The target is a 4Fe-4S dicluster domain-containing protein from Bacillota.

Target sequence: MDIKQEKPLTEKTEKPHPLSAMPKSKHIVVDTEACGGCLTCEFACSARHFEGVCNADYSAIQIGADMLDYHFDAAVCRQCRSASCVAVCKKGALKFDEHTGARYVDKELCIGCGLCVKACPFSDEKNPLIRRVRIGKKQVIVKCDLCHGFEDGPLCIKICPKQAVSLK

Starting nanobody, numbered sequentially along the chain: EVQLVESGGGLVQAGGSLRLSCVASGITISSDTLAWYRQPPGNERDWVATIDDGDIKYADSVKGRFTVSRDNAKNTLYLQMNSLEPEDTATYYCWDSDNRIWGQGTLVTVSS

Structure prediction before any mutation:
């Protein structure tokens, strides 16, 4: 069932945009060869988005270490062009930032139900791109939004002492 | 063994239609949140559509052309694809959000 009732439809030749015509969202990437595992990006993300609280659990970017392989990896939302997380959200809380291409959570609409976390096929405990985190008595959805609402852009890029974090 | 198996892909001319099937075994998908994804050659896997209970949502690029349905008696999710365009060429995958499993994929090629 197609529930999209859009617009001035105009006409007969009007049809959904082809996939190739949709803007590609940028997303955060980490050069795991350069990353030293200091977690500065995690604490910066947490502090920026949660009123100065430095708690790695509140960070949208998650750096993991595999001590047996002596390397670091990173989990950060891919900013999908079209997304299951948006599709399952009953509150319309997953909004689109036209300037950056990011999908962000509107904290006034989100009730913390976690349907978006369940729906994301790229996120799991080993690669946690989107998470439901308990903060006080509320359940909060934590995912990268390219620092939506901050004019200077993603803080994790600016603060990484190894310059391992970038936009792709 | 728990698995999802897609089928129905193939070669089709632009403007044509195909119906993909995703058959589940080892699990019952009747109440699950299910989705179709597609991966164009050389590209990332993109969302196509999601069915969550009676609520079906589509990516803008496929609205009006693609239809999702579910047959609980056959434990099968379908994707009816009409008015196919070369840009729809991709490997199509089904995804079960509740059990967190992918199917193996089925290739759809749309020739101009």
């Amino acid at each position: 069932m197609d529930i999209k009732q859009e617009k001035p439809l105009t006409e007969k030749t009007e049809k959904p945009h082809p996939l190739s015509a949709m803007p590609k969202s940028k997303h955060i990437v980490v050069d795991t060869e350069a990353c030293g595992g200091c977690l500065t990006c995690e604490f910066a993300c947490s502090a920026r988005h949660f009123e100065g609280v430095c708690n790695a659990d509140y960070s949208a970017i998650q750096i993991g270490a595999d001590m047996l392989d002596y390397h670091f990896d990173a989990a950060v939302c891919r900013q999908c062009r079209s997304a299951s997380c948006v599709a399952v959200c009953k509150k319309g809380a997953l909004k689109f930032d036209e300037h950056t291409g990011a999908r962000y959570v509107d904290k006034e609409l989100c009730i913390g139900c976690g349907l978006c976390v369940k729906a994301c096929p790229f996120s799991d405990e080993k690669n946690p791109l989107i998470r439901r985190v308990r903060i006080g008595k509320k359940q909060v959805i934590v995912k990268c939004d390219l620092c939506h609402g901050f004019e200077d852009g993603p803080l994790c890029i600016k603060i990484c002492p190894k310059q391992a974090v970038s936009l792709k | 063994e728990v698995q999802l198996v897609e089928s129905g892909g193939g070669l089709v001319q632009a403007g044509g239609s195909l119906r993909l099937s995703c058959v589940a075994s080892g699990i019952t998908i009747s109440s699950d949140t299910l989705a179709w994804y597609r991966q164009p050659p050389g590209n990332e896997r993109d969302w196509v559509a999601t069915i969550d209970d009676g609520d079906i949502k589509y990516a803008d690029s496929v609205k009006g052309r693609f239809t999702v349905s579910r047959d609980n008696a056959k434990n099968t999710l379908y994707l009816q694809m009409n008015s196919l365009e070369p840009e729809d060429t991709a490997t199509y995958y089904c995804w079960d959000s509740d059990n967190r499993i992918w199917g193996q994929g089925t290739l759809v090629t749309v020739s101009s």

All structures and outcomes described here are computed predictions, not experimental measurements.

The first mutant changes G to D at position 54, in the binder's CDR2. Per the model, this probably lowers affinity sharply. G54 has no stable contact with the target, and the mutant cannot be placed reliably. The contacts offer no explanation, although the loop may need glycine's flexibility.

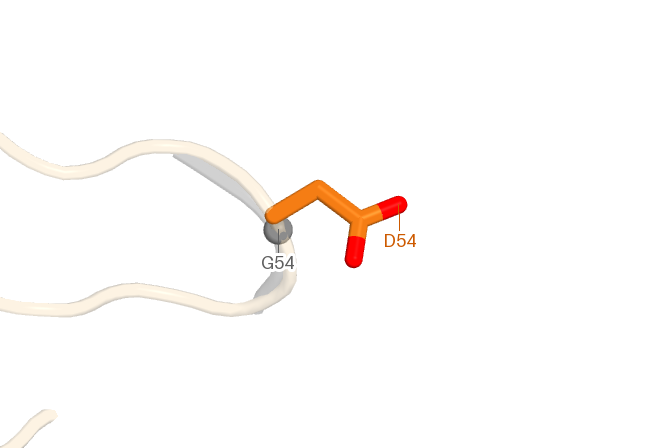
G to D at position 54, with no target residue near enough to draw; close-ups show old side chains in gray, new ones in orange and target residues in blue. Throughout, dashed lines are the polar contacts of just the one model drawn; some don't hold up in repeat predictions, and the text doesn't count them.

The mutant with T to D at position 33, in CDR1, is expected to bind far more weakly than the parent sequence. T33 only grazes the target's V88 and K118. An aspartate could in principle pair with that lysine, but no dependable complex emerges, and the cause is unclear.

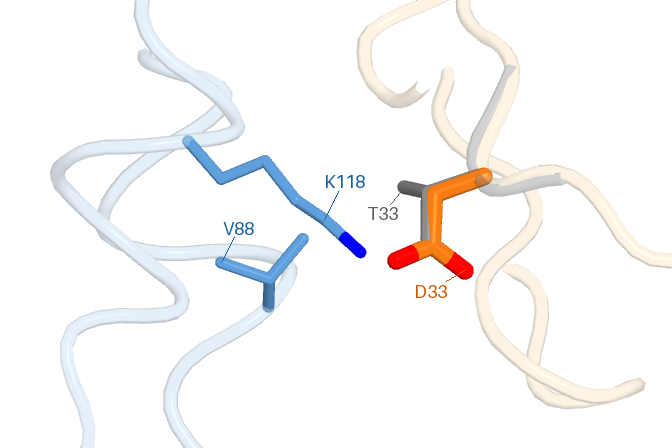
T to D at position 33, overlaid on the parent's pose, with target V88 and K118.

If tested, the combination of T to L at position 33, D to I at position 52 and W to T at position 95 should fall far behind the parent sequence. It gives up the salt bridge from D52 to target K90, along with W95, which lies against target P121 and hydrogen-bonds to the A119 backbone. The binding mode becomes uncertain, and no single mutation can be blamed.

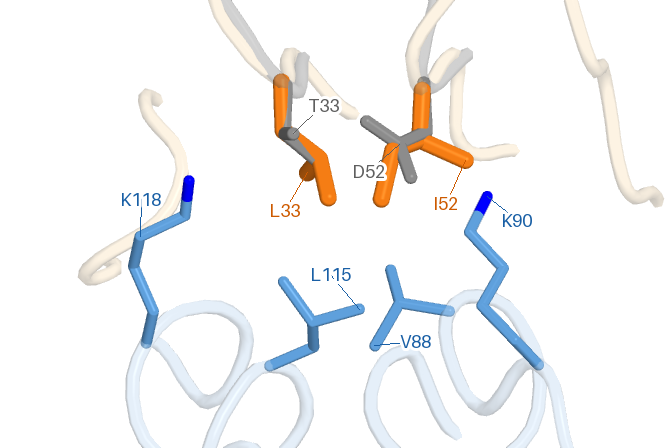
D to I at position 52 and T to L at position 33, overlaid on the parent's pose, with target V88, K90, L115 and K118.

With K to Y at position 57 and S to M at position 97, predicted binding worsens greatly. In the parent, K57 touches target A87 and hydrogen-bonds to its backbone, while S97 sits against target K118. Both replacements are bulkier, but without a credible placement their effects cannot be separated.

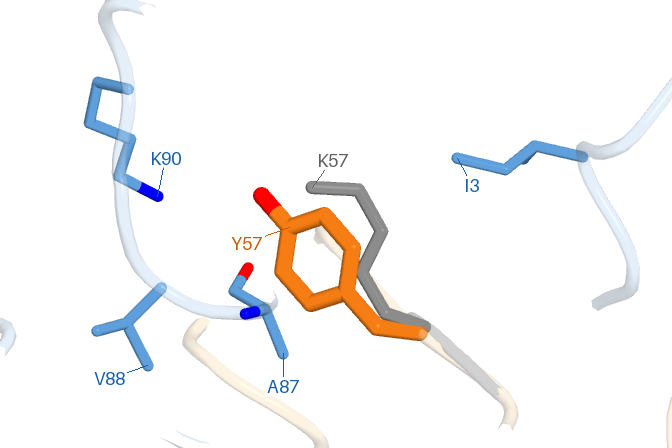
K to Y at position 57, overlaid on the parent's pose, with target I3, A87, V88 and K90.

Versus the parent sequence, the mutant with I to Y at position 56 is predicted to be the weaker binder. Neither side chain at this CDR2 position engages the target consistently, so the contacts leave the decline unexplained.

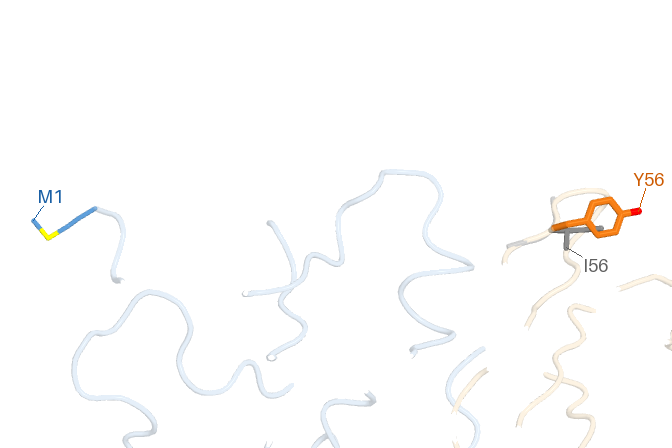
I to Y at position 56, with target M1.

Changing S to D at position 97 and R to K at position 100, both in CDR3, is predicted to weaken binding severely. R100 hydrogen-bonds to the backbone of target K118, C120 and S123, whereas the mutant finds no reliable pose. Lysine keeps the charge but lacks arginine's broad hydrogen-bonding group, which may matter, though the aspartate could also contribute.

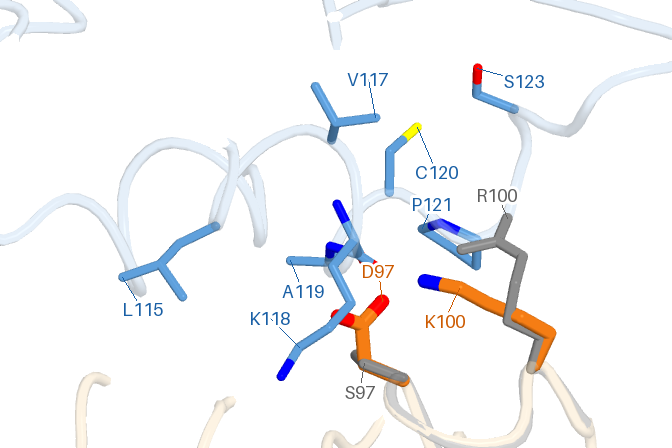
R to K at position 100 and S to D at position 97, overlaid on the parent's pose, with target L115, V117 to P121, and S123.

Per the model, T to D at position 33 together with D to I at position 52 probably boosts affinity. D33 forms a salt bridge with target K118, and I52 trades the bridge to K90 for nonpolar contact with V88, L115, K118 and A119. The binder shifts: its D53 takes up K90 and touches L115, its W47 gains a backbone hydrogen bond to S82, and R100 releases the K118 backbone. Since D33 alone fares badly, it appears to depend on I52, perhaps because isoleucine fills a hydrophobic patch and removes a nearby negative charge. This mutant becomes the parent sequence.

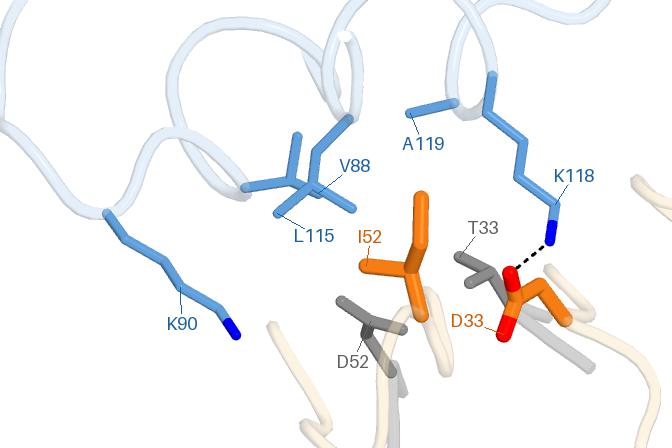
D to I at position 52 and T to D at position 33, with target V88, K90, L115, K118 and A119.

The mutant with R to M at position 100 is predicted to show much weaker binding than the parent sequence. Methionine rests against target D124 but cannot replace arginine's hydrogen bonds to the C120 and S123 backbone. The pose moves, I52 and D53 leave target L115, and the bridge from D53 to K90 breaks. R100 thus seems to steady the wider interface.

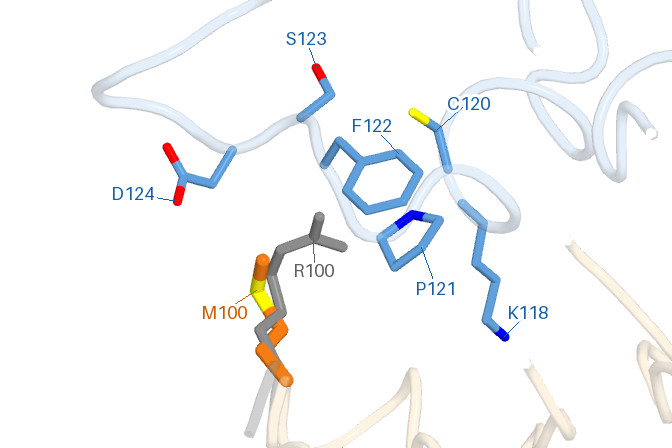
R to M at position 100, with target K118 and C120 to D124.

If D to N at position 55 and R to L at position 100 are tested together, they should come out far behind the parent sequence. The pair removes the charge that D55 directs at target K90 and the arginine's backbone hydrogen bonds, leaving no trustworthy complex. Given the methionine result, losing R100 may be sufficient explanation.

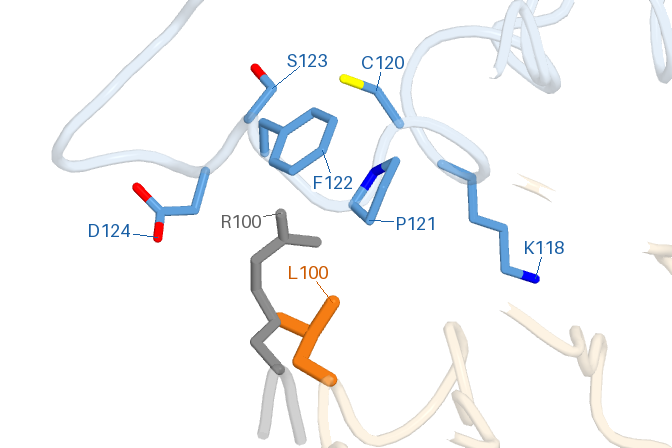
R to L at position 100, with target K118 and C120 to D124.

With S to Q at position 97 and R to K at position 100, modelled binding worsens. Q97 extends its contact from target K118 to A119, and W95 gains C120, but K100 merely brushes S123. I52 also loses A119, and D53 loses L115. Positive charge at position 100 is apparently not enough, although the two mutations are confounded.

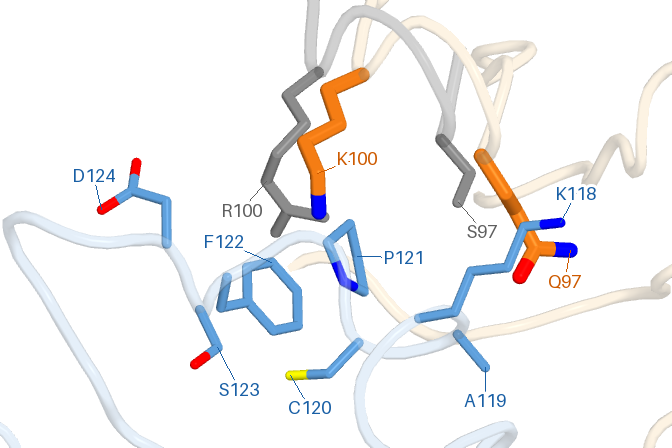
R to K at position 100 and S to Q at position 97, with target K118 to D124.

Versus the parent sequence, the mutant with D to Y at position 33, Y to N at position 58 and D to E at position 98 is expected to be an equally good binder. Y33 meets target A119, N58 gives up a faint contact with target E6, and E98 makes no lasting contact. Both salt bridges to K118 disappear, as does some packing by I52 and D53. The tyrosine may compensate, but the contacts do not really explain the tie. The parent is retained.

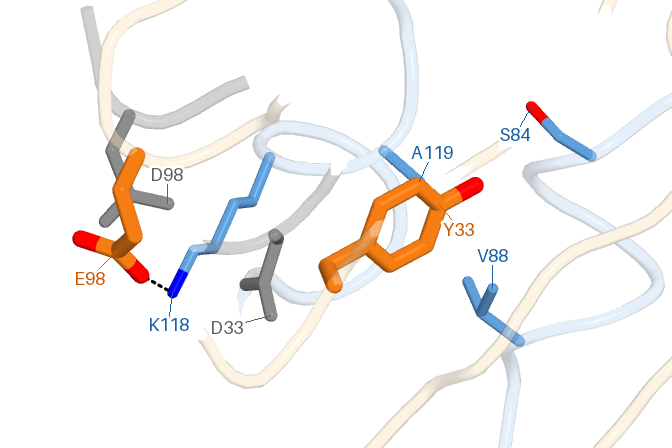
D to Y at position 33 and D to E at position 98, with target S84, V88, K118 and A119.

On its own, K to Y at position 57 is predicted to strengthen binding. The lysine touches only target A87, whereas the ring covers both A87 and V88, plausibly a better match for this nonpolar helical surface. The binder's D46 gains contact with target L19, while D53 loses L115. The earlier failure of Y57 may therefore reflect the accompanying M97 or the older parent. This mutation is carried forward.

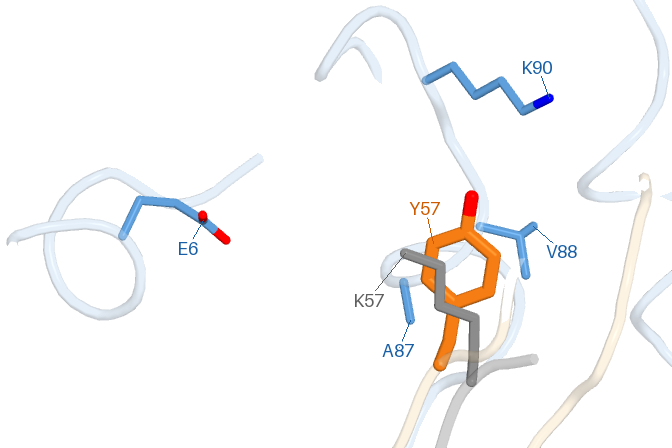
K to Y at position 57, with target E6, A87, V88 and K90.

Per the model, combining D to N at position 32, D to A at position 55 and S to A at position 97 probably raises affinity. Position 32 stays clear of the target, A55 abandons the salt bridge to target K90, and A97 remains against K118 without the hydrogen bond that serine makes to its backbone in the parent. D53 now nestles against both K90 and L115. One acid may be enough for K90, but no mutation can be credited individually. All three enter the parent sequence.

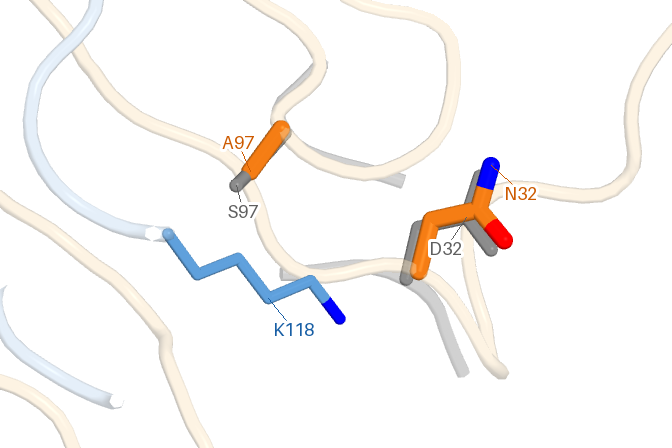
S to A at position 97 and D to N at position 32, with target K118.

The mutant with D to P at position 53 and D to G at position 98 is expected to bind far more weakly than the parent sequence. It removes the remaining salt bridge to target K90 and one of those to K118, and no convincing pose is found. Lost charge pairing or altered loop shape could be responsible.

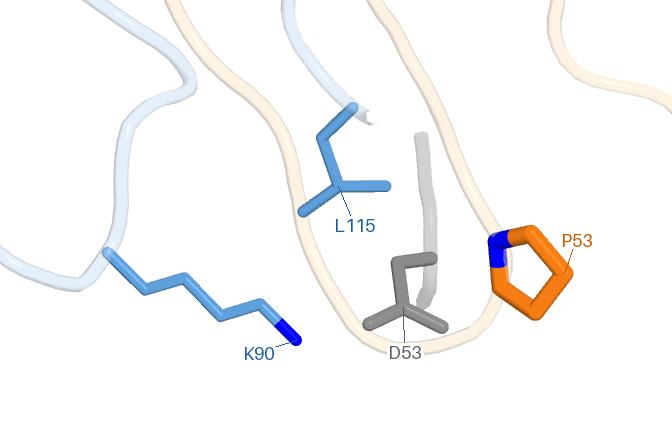
D to P at position 53, overlaid on the parent's pose, with target K90 and L115.

If tested, D to Q at position 33 should finish far behind the parent sequence. The neutral glutamine only skims target K118 and A119, and I52 loses V88, L115 and K118; a new bridge from the binder's E44 to target R78 does not make up for this. Since the Y33 mutant holds level without a salt bridge here, the disrupted packing may matter as much as the charge.

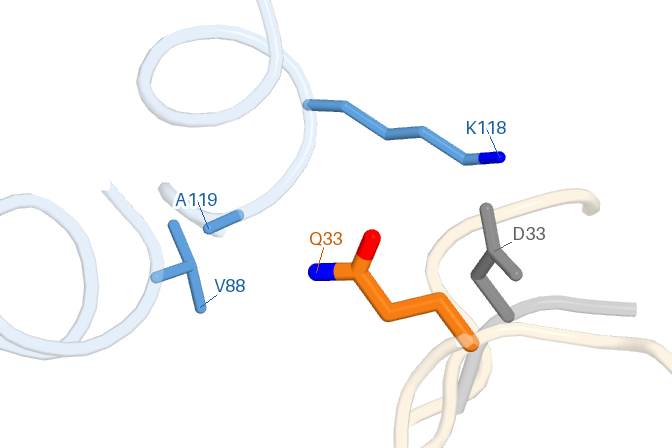
D to Q at position 33, with target V88, K118 and A119.

With D to Y at position 53 and Y to A at position 57, predicted binding worsens greatly. Y53 keeps target L115 but loses K90, and A57 reaches A87 but not V88. R100 regains its hydrogen bond to the K118 backbone, yet this seemingly cannot offset the lost salt bridge and ring contact.

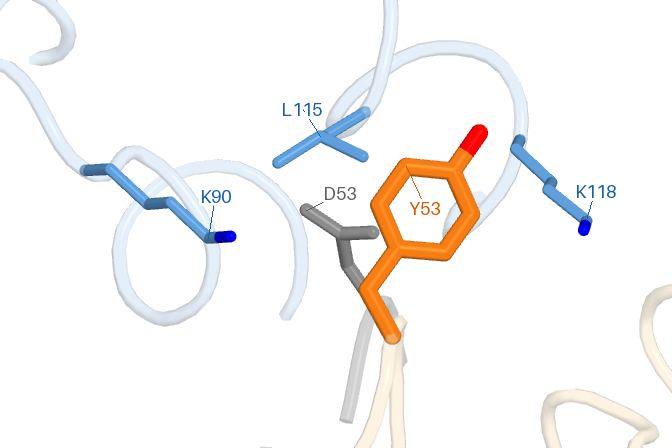
D to Y at position 53, with target K90, L115 and K118.

The best design carries N32, D33, I52, A55, Y57 and A97. Its interface is modelled with confidence, and it is predicted to bind far better than the starting nanobody.

Final sequence: EVQLVESGGGLVQAGGSLRLSCVASGITISSNDLAWYRQPPGNERDWVATIIDGAIYYADSVKGRFTVSRDNAKNTLYLQMNSLEPEDTATYYCWDADNRIWGQGTLVTVSS

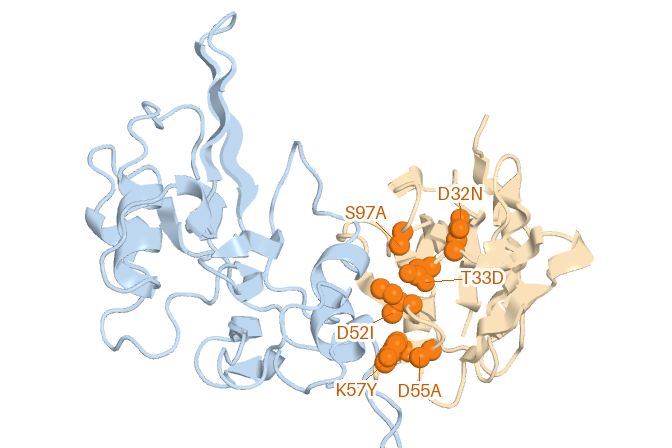
The final complex, with the target in pale blue, the binder in pale orange and side chains that differ from the start as orange spheres.

The predictions favor a binder that covers the target's nonpolar helical surface and pairs acids with the adjoining lysines. I52 supplies an aliphatic side chain for V88, L115 and A119, and Y57 a ring for A87 and V88. D53 pairs with K90, while D33 and D98 pair with K118, although D33 is favored only alongside I52. Position 100 prefers arginine, which reaches the backbone of C120 and S123, and position 97 does best with a small residue. The binder's Y37, R45, W47, W95 and W102 enclose the target's S82 to S84 and P121 to F122 segments, and D46 pairs with R81, but none of these is varied alone. The changes to avoid are replacing R100, removing the last acid facing K90, placing glutamine at position 33, and introducing D54 or Y56, which are disfavored despite lying outside the stable contacts.